Shaping a minibinder for a DUF6292 protein

The surface this binder covers has an exposed beta strand near the start of the target chain, a hydrophobic patch on a helix near the end, and surrounding loops that mix greasy and charged side chains. It belongs to a DUF6292 domain-containing protein from Streptosporangiaceae. All structures and binding outcomes here are computed, and none has been measured.

The target sequence: MVGNRRFLLPFGHKGVPSVAIRHVEPYTDEWLQQPQGYVQRVVDLLGAEVTDWWEGPCDPRDATLLLADGSALVWDEESGWRLGRYVEGGHGAHTELAGVRYLGHGLLPRPERVPGALGDARAGVGASTAFRPCYRSHRNCRDGFDVALDFYARLIDA

The starting minibinder, 83 residues long: SSLELYDDLLELTIDFEDLDGNPRQITVFFPVSREKVKEKTLYEEKEVEVPDDGVDFKVSVEVQQYPDNPDYIIVDVTITQLN

Modelled complex:
């Protein structure tokens, strides 16, 4: 045994409908698109601030949200959300940002937390940091992360 | 494969020191059902590989209802190095 932690946690989703989760084979077209459900929920909550968005390539899988002020918000499966000035990206390339700040709060912060975390990153406060977190390696395809992405894809507002 | 219904997802990040003294961080996700946690303690194991280093960990997660407040859970995470 090299680690042992005890957490006392509240349940996160009160009154949420139960969802079914399924496994998706790595590097299939379906697997490549798994982040879309989670990212779309964040896009919806940011509303008109997002002027465009797309999924990037894999290794790591990522997605880019262009913001109205000329900045961009990028999610990737290793480090979560980061904010910066949009430099380049699109069509089969990972997005490059300048002046990067990571929002923090893990790989899949609840979508409703992201607008506040974006504000904190703009102000340089809270959990935001210039240091890149490494929550997981994209090469670890058996750690159950695809189940987490699928959970958010199926967590539908009724 | 089976279809199970879940109403919450836990994201747990654990910092620890491996058997060689190297700092490590593992993030695991654990879907939970509020109703099943009321009935019994839940248990799950995952294997996490570090591809470049050839080090593998077993991550055991035990979830039980907090006896003093049913809106809370106790989550015990145990990490064992496999090689």
């Amino acid at each position: 045994m090299v680690g042992n932690r005890r957490f006392l946690l509240p349940f996160g989703h009160k009154g949420v409908p139960s969802v079914a989760i399924r496994h998706v084979e790595p590097y299939t077209d379906e697997w490549l698109q798994q982040p879309q459900g989670y990212v779309q929920r964040v896009v919806d909550l940011l509303g008109a601030e997002v002027t465009d968005w797309w999924e990037g390539p894999c290794d790591p899988r990522d997605a880019t949200l262009l913001l109205a002020d000329g900045s961009a918000l990028v999610w990737d499966e290793e480090s979560g959300w980061r904010l910066g000035r949009y430099v380049e990206g699109g069509h089969g390339a990972h997005t490059e940002l300048a002046g990067v700040r990571y929002l923090g709060h893990g790989l899949l912060p609840r979508p409703e937390r992201v607008p506040g975390a974006l504000g904190d990153a703009r102000a340089g406060v809270g959990a935001s940091t210039a240091f890149r977190p490494c929550y997981r390696s994209h090469r670890n395809c058996r750690d159950g992360f695809d189940v987490a992405l699928d959970f958010y894809a199926r967590l539908i507002d009724a | 494969s089976s279809l199970e219904l879940y109403d919450d997802l836990l994201e747990l990040t654990i910092d620890f020191e491996d058997l060689d003294g190297n700092p490590r961080q593992i993030t695991v996700f654990f879907p939970v059902s509020r109703e099943k946690v009321k009935e019994k303690t839940l248990y799950e194991e995952k294997e996490v590989e570090v591809p470049d280093d050839g080090v593998d960990f077993k991550v055991s997660v035990e979830v039980q209802q907090y006896p003093d407040n049913p809106d809370y859970i106790i989550v015990d995470v145990t990490i064992t190095q496999l090689n």

In the starting model, the binder's fifth strand pairs with the target's exposed strand through backbone hydrogen bonds. Its first and second strands cover the helical patch, and its third runs beside the target loop carrying R139, N140 and R142. Each round alters the current lead, initially this starting design, and is judged against it.

Round 1 combines F29R in the binder's second strand with T78A in its fifth, and the pair is predicted to be very harmful. F29 nestles among target L107, L108, F145 and A148, while T78 touches target M1. The variant has no reliably modelled binding position. Putting a charge in that oily pocket is a plausible cause, but neither change is tested alone.

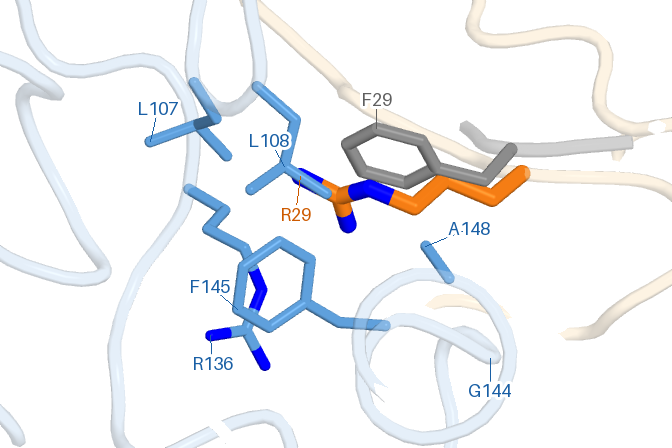
F29R overlaid on the earlier design's pose, with the old side chain gray, the new one orange, and target L107, L108, R136, G144, F145 and A148 blue. Each close-up shows one of several predicted models, with close polar atoms joined by dashes; the description keeps to bonds found in a majority of the models.

Round 2 makes S33P in a binder loop, also predicted to be very harmful. S33 has no consistent contact with the target, yet with proline the binder's placement becomes uncertain. Proline restricts the backbone and may distort the loop, though the contacts offer no explanation.

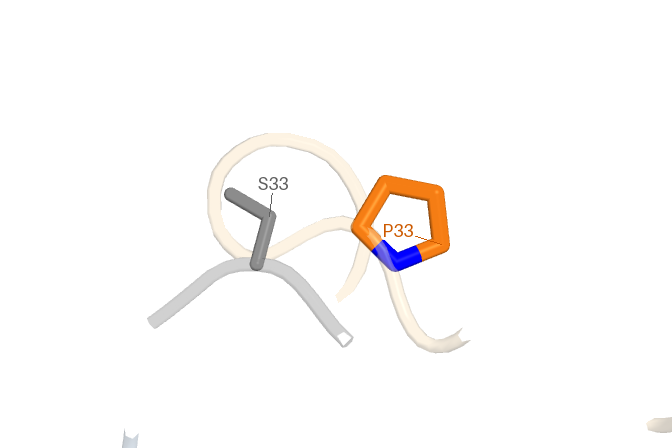
S33P, with no target residue near enough to draw.

In round 3, I79T in the fifth strand is predicted to be harmful. Isoleucine lies against target V2 and G3 and makes backbone hydrogen bonds to both, whereas threonine keeps only the bond to G3. The smaller, more polar side chain probably supports this end of the pairing less well. Elsewhere, backbone bonds form to target Y135 and D143, but the one to V19 disappears.

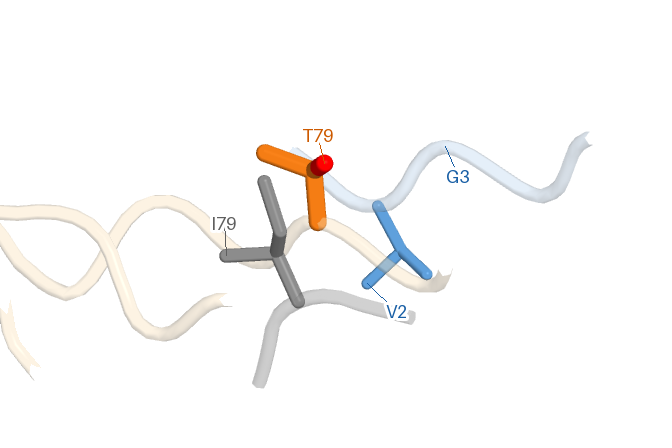
I79T beside target V2 and G3.

Round 4 pairs F57L in the fourth strand with V75M in the fifth, and together they are predicted to be severely harmful. F57 touches target V2, and V75 both pairs with and rests against target F7. The variant cannot be placed with confidence. Either losing the aromatic ring or replacing a strand-favoring valine with flexible methionine could be responsible.

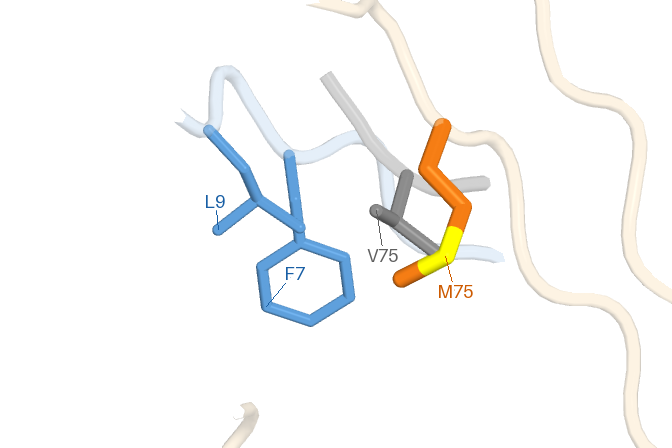
V75M with target F7 and L9.

Round 5 brings the loop change Y66V, predicted to be highly harmful. The tyrosine leans on target L8, and with valine no dependable complex emerges. A short, branched side chain may be unable to cover the leucine as the broad ring does.

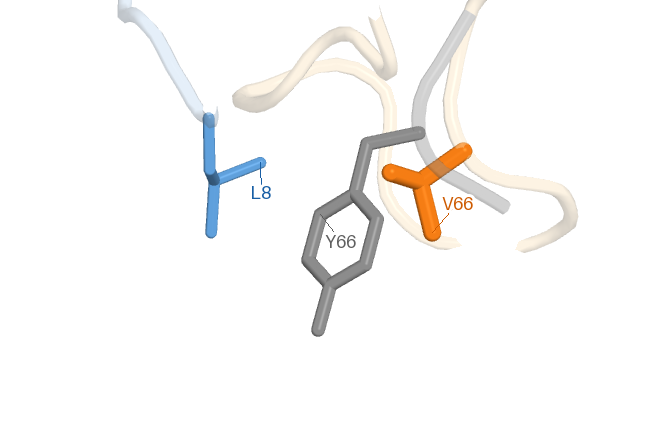
Y66V overlaid on the earlier design's pose, with target L8.

Round 6 tries E17M in the first strand. It is predicted to be very harmful, although E17 only grazes target V2. The change removes a negative charge and leaves the binding arrangement uncertain, which so faint a contact does not explain.

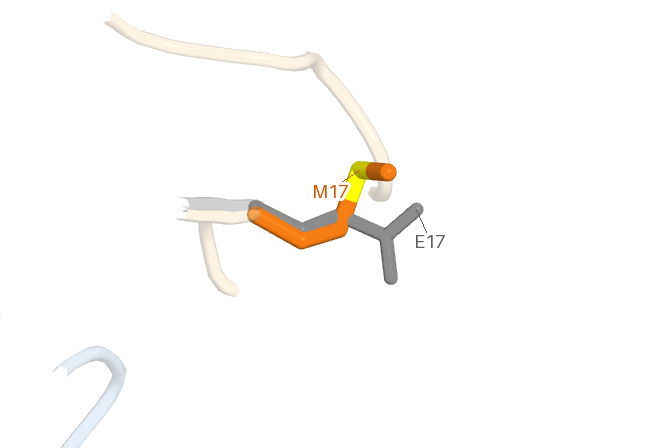
E17M overlaid on the earlier design's pose, with no target residue in drawing range.

P70L, in round 7, is predicted to be strongly harmful. This loop proline only brushes target F11, and the leucine variant has no trustworthy placement. Since the next binder residue, D71, makes a backbone hydrogen bond to F11, proline's rigidity may help set up the entry into the fifth strand.

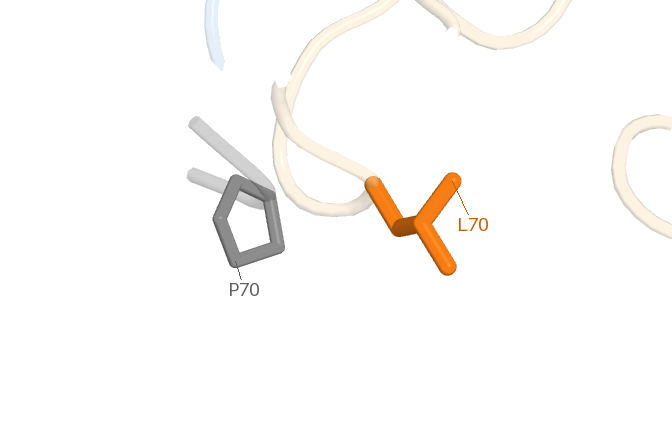
P70L, with no target residue close enough to show.

Round 8 introduces L9N in the binder's first strand, a change predicted to be very harmful. The leucine sits against A148, F151 and Y152 on the target helix, and with asparagine the complex is no longer convincingly modelled. A polar amide likely suits this patch poorly, because burying it costs hydrogen bonds to water.

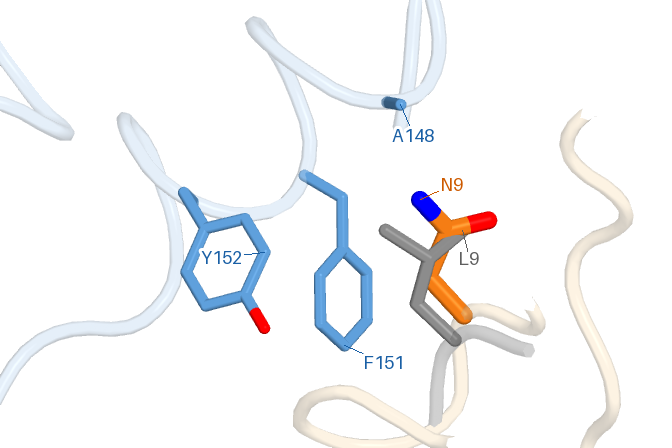
L9N overlaid on the earlier design's pose, with target A148, F151 and Y152.

In round 9, Y6M in the binder's opening loop is predicted to be harmful. Methionine keeps both the backbone bond to target V19 and the contact with I21, so local contacts do not account for the result. Farther away, salt bridges to target R110 and R139 are lost, which may outweigh new hydrogen bonds to R5 and Y135.

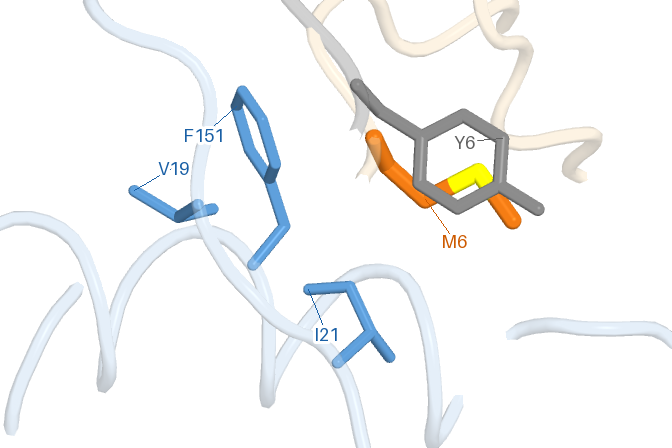
Y6M with target V19, I21 and F151.

Round 10 makes L19Q in the loop after the first strand, and this is predicted to be severely harmful. Leucine joins binder F16, F57 and I79 in a hydrophobic cluster around target V2, while glutamine makes no lasting target contact. Its polar tip is presumably a poor partner for valine. The binder's opening loop also rearranges, losing contacts with target V19 and A20 and gaining others with F7 and L9.

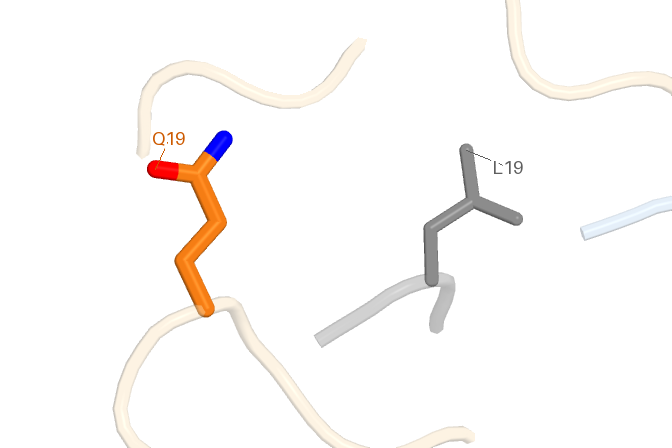
L19Q with the old binder overlaid on the new pose and no target residue near enough to draw.

Round 11's change, L5A in the opening loop, is predicted to be very harmful. Leucine spans target S18, V19 and A20, but alanine ends up against target L9, and neighboring binder Y6 loses its hold on V19 and I21. The larger side chain seems to anchor the loop. The starting design remains the current lead.

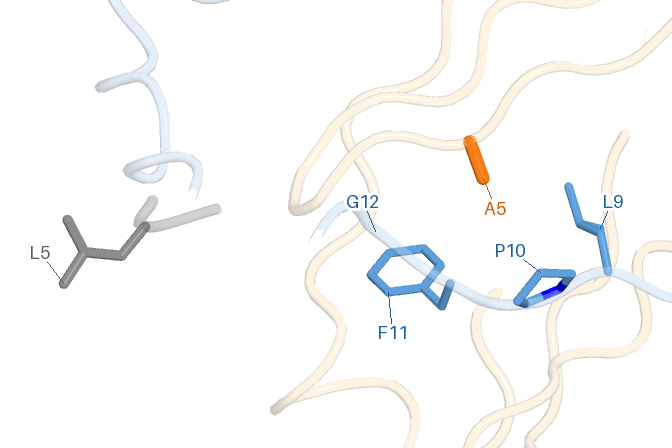
L5A with the old binder overlaid on the new pose, showing target L9, P10, F11 and G12.

Round 12 makes K46L in the third strand, which is predicted to be helpful. Lysine scarcely reaches target D143, whereas leucine settles against it. Backbone hydrogen bonds appear between binder E47 and target R142 and between binder F29 and target D143, and binder Y6 meets target F151. A lysine near an aspartate looks attractive on paper, but this one forms no salt bridge with it. Leucine may seat the strand more snugly, letting the backbones pair. The K46L design becomes the current lead.

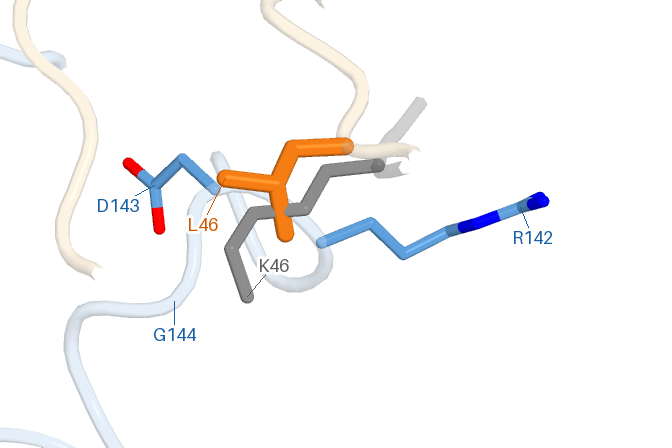
K46L with target R142, D143 and G144.

Round 13 revisits I79T, now alongside K46L, where it is predicted to be very harmful. Again threonine retains the backbone bond to target G3 but gives up V2. This time the binder shifts position, and its opening loop trades contacts at target V19 and A20 for F7, L9 and F11. Both backgrounds suggest that isoleucine's hydrophobic bulk matters here, and the change is dropped.

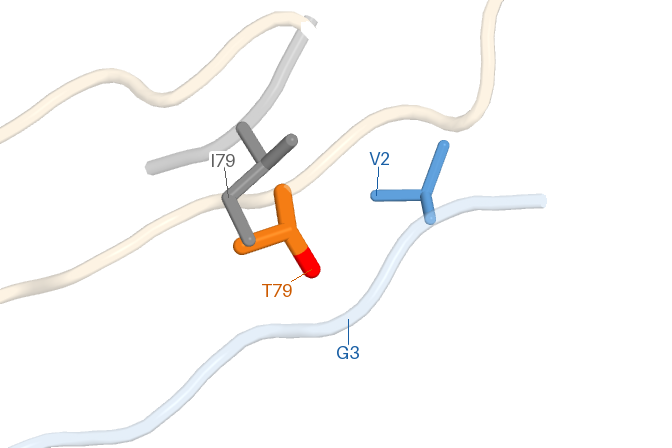
I79T with target V2 and G3.

In round 14, P31L in the second strand and E49D in the third are together predicted to be helpful. Leucine keeps proline's contacts with target I21 and V147 and also reaches F151. Aspartate keeps the hydrogen bond from its backbone to target N140 and adds a salt bridge to R142, which E49 makes in the starting design but not in the K46L lead. Elsewhere, binder F29 and Q81 gain contacts with target R136 and V2, while binder Y6 and V32 lose theirs with F151 and F11. Fuller coverage of the helix and better charge pairing are both plausible, but their effects cannot be separated. Both changes join K46L in the current lead.

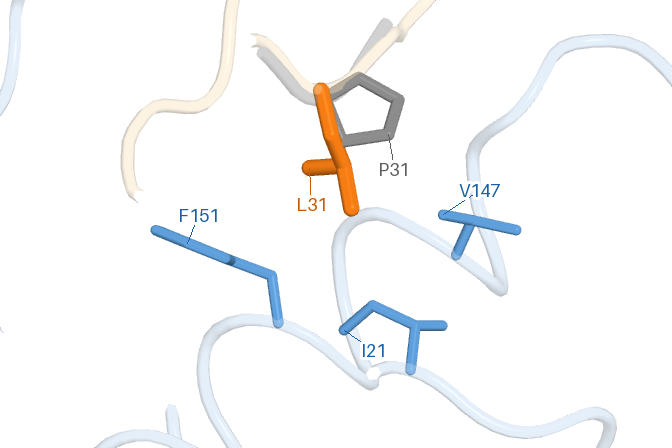
P31L with target I21, V147 and F151.

Round 15 tries Q81N in the fifth strand, predicted to be highly harmful. Glutamine rests on target V2, while asparagine, one carbon shorter, only skims M1. The binder moves, losing contacts between its first strand and target F11, G12 and Y152. Reach may matter even when the amide is preserved, and the current lead stays.

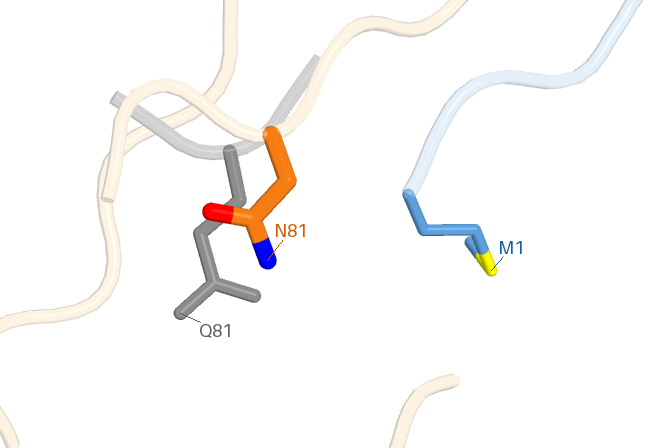
Q81N with the old binder overlaid on the new pose, showing target M1.

In round 16, I26T in the second strand is predicted to be very harmful. Isoleucine has only a glancing contact with target Y135, and threonine gains a hydrogen bond to N140. However, binder D8 loses target F11 and G12, and binder E11 loses G106. Isoleucine may support the binder's own structure in a way the new bond cannot replace. The change is not kept.

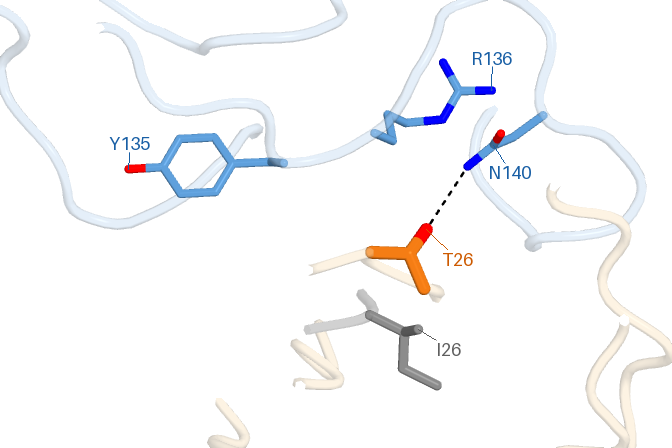
I26T with target Y135, R136 and N140.

The best design overall comes from round 14 and carries P31L, K46L and E49D. It is predicted to bind far better than the start, with a confidently modelled interface.

Its sequence: SSLELYDDLLELTIDFEDLDGNPRQITVFFLVSREKVKEKTLYEELEVDVPDDGVDFKVSVEVQQYPDNPDYIIVDVTITQLN

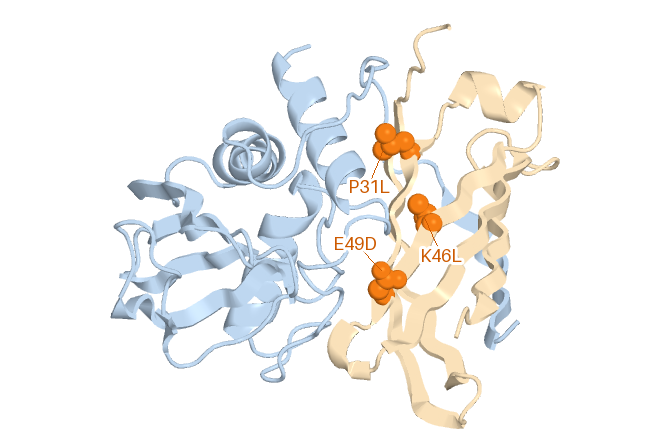
The whole final complex, with the target pale blue, the binder pale orange, and the side chains changed by P31L, K46L and E49D as orange spheres.

For this target, the predictions favor a binder that pairs with the exposed strand through the backbones of I73, V75, V77 and I79, then covers that strand's side chains. Around target V2, that means isoleucine at binder position 79, leucine at 19 and glutamine rather than asparagine at 81. Against target L8, it means tyrosine rather than valine at 66. The helical patch is met by large hydrophobic residues at binder positions 9, 29 and 31, while binder L5 and Y6 hold the target loop from S18 to I21. Along the charged target loop, the favored design has leucine at 46 and acidic residues at 47, 49 and 52 facing R142 and R139. The evidence for positions 29, 31 and 49 comes only from paired changes.

The predictions argue against shrinking the hydrophobic anchors or making them polar. They also counsel care at binder E17, I26, S33 and P70, which hardly meet the target, yet where every substitution tried is predicted to be very harmful.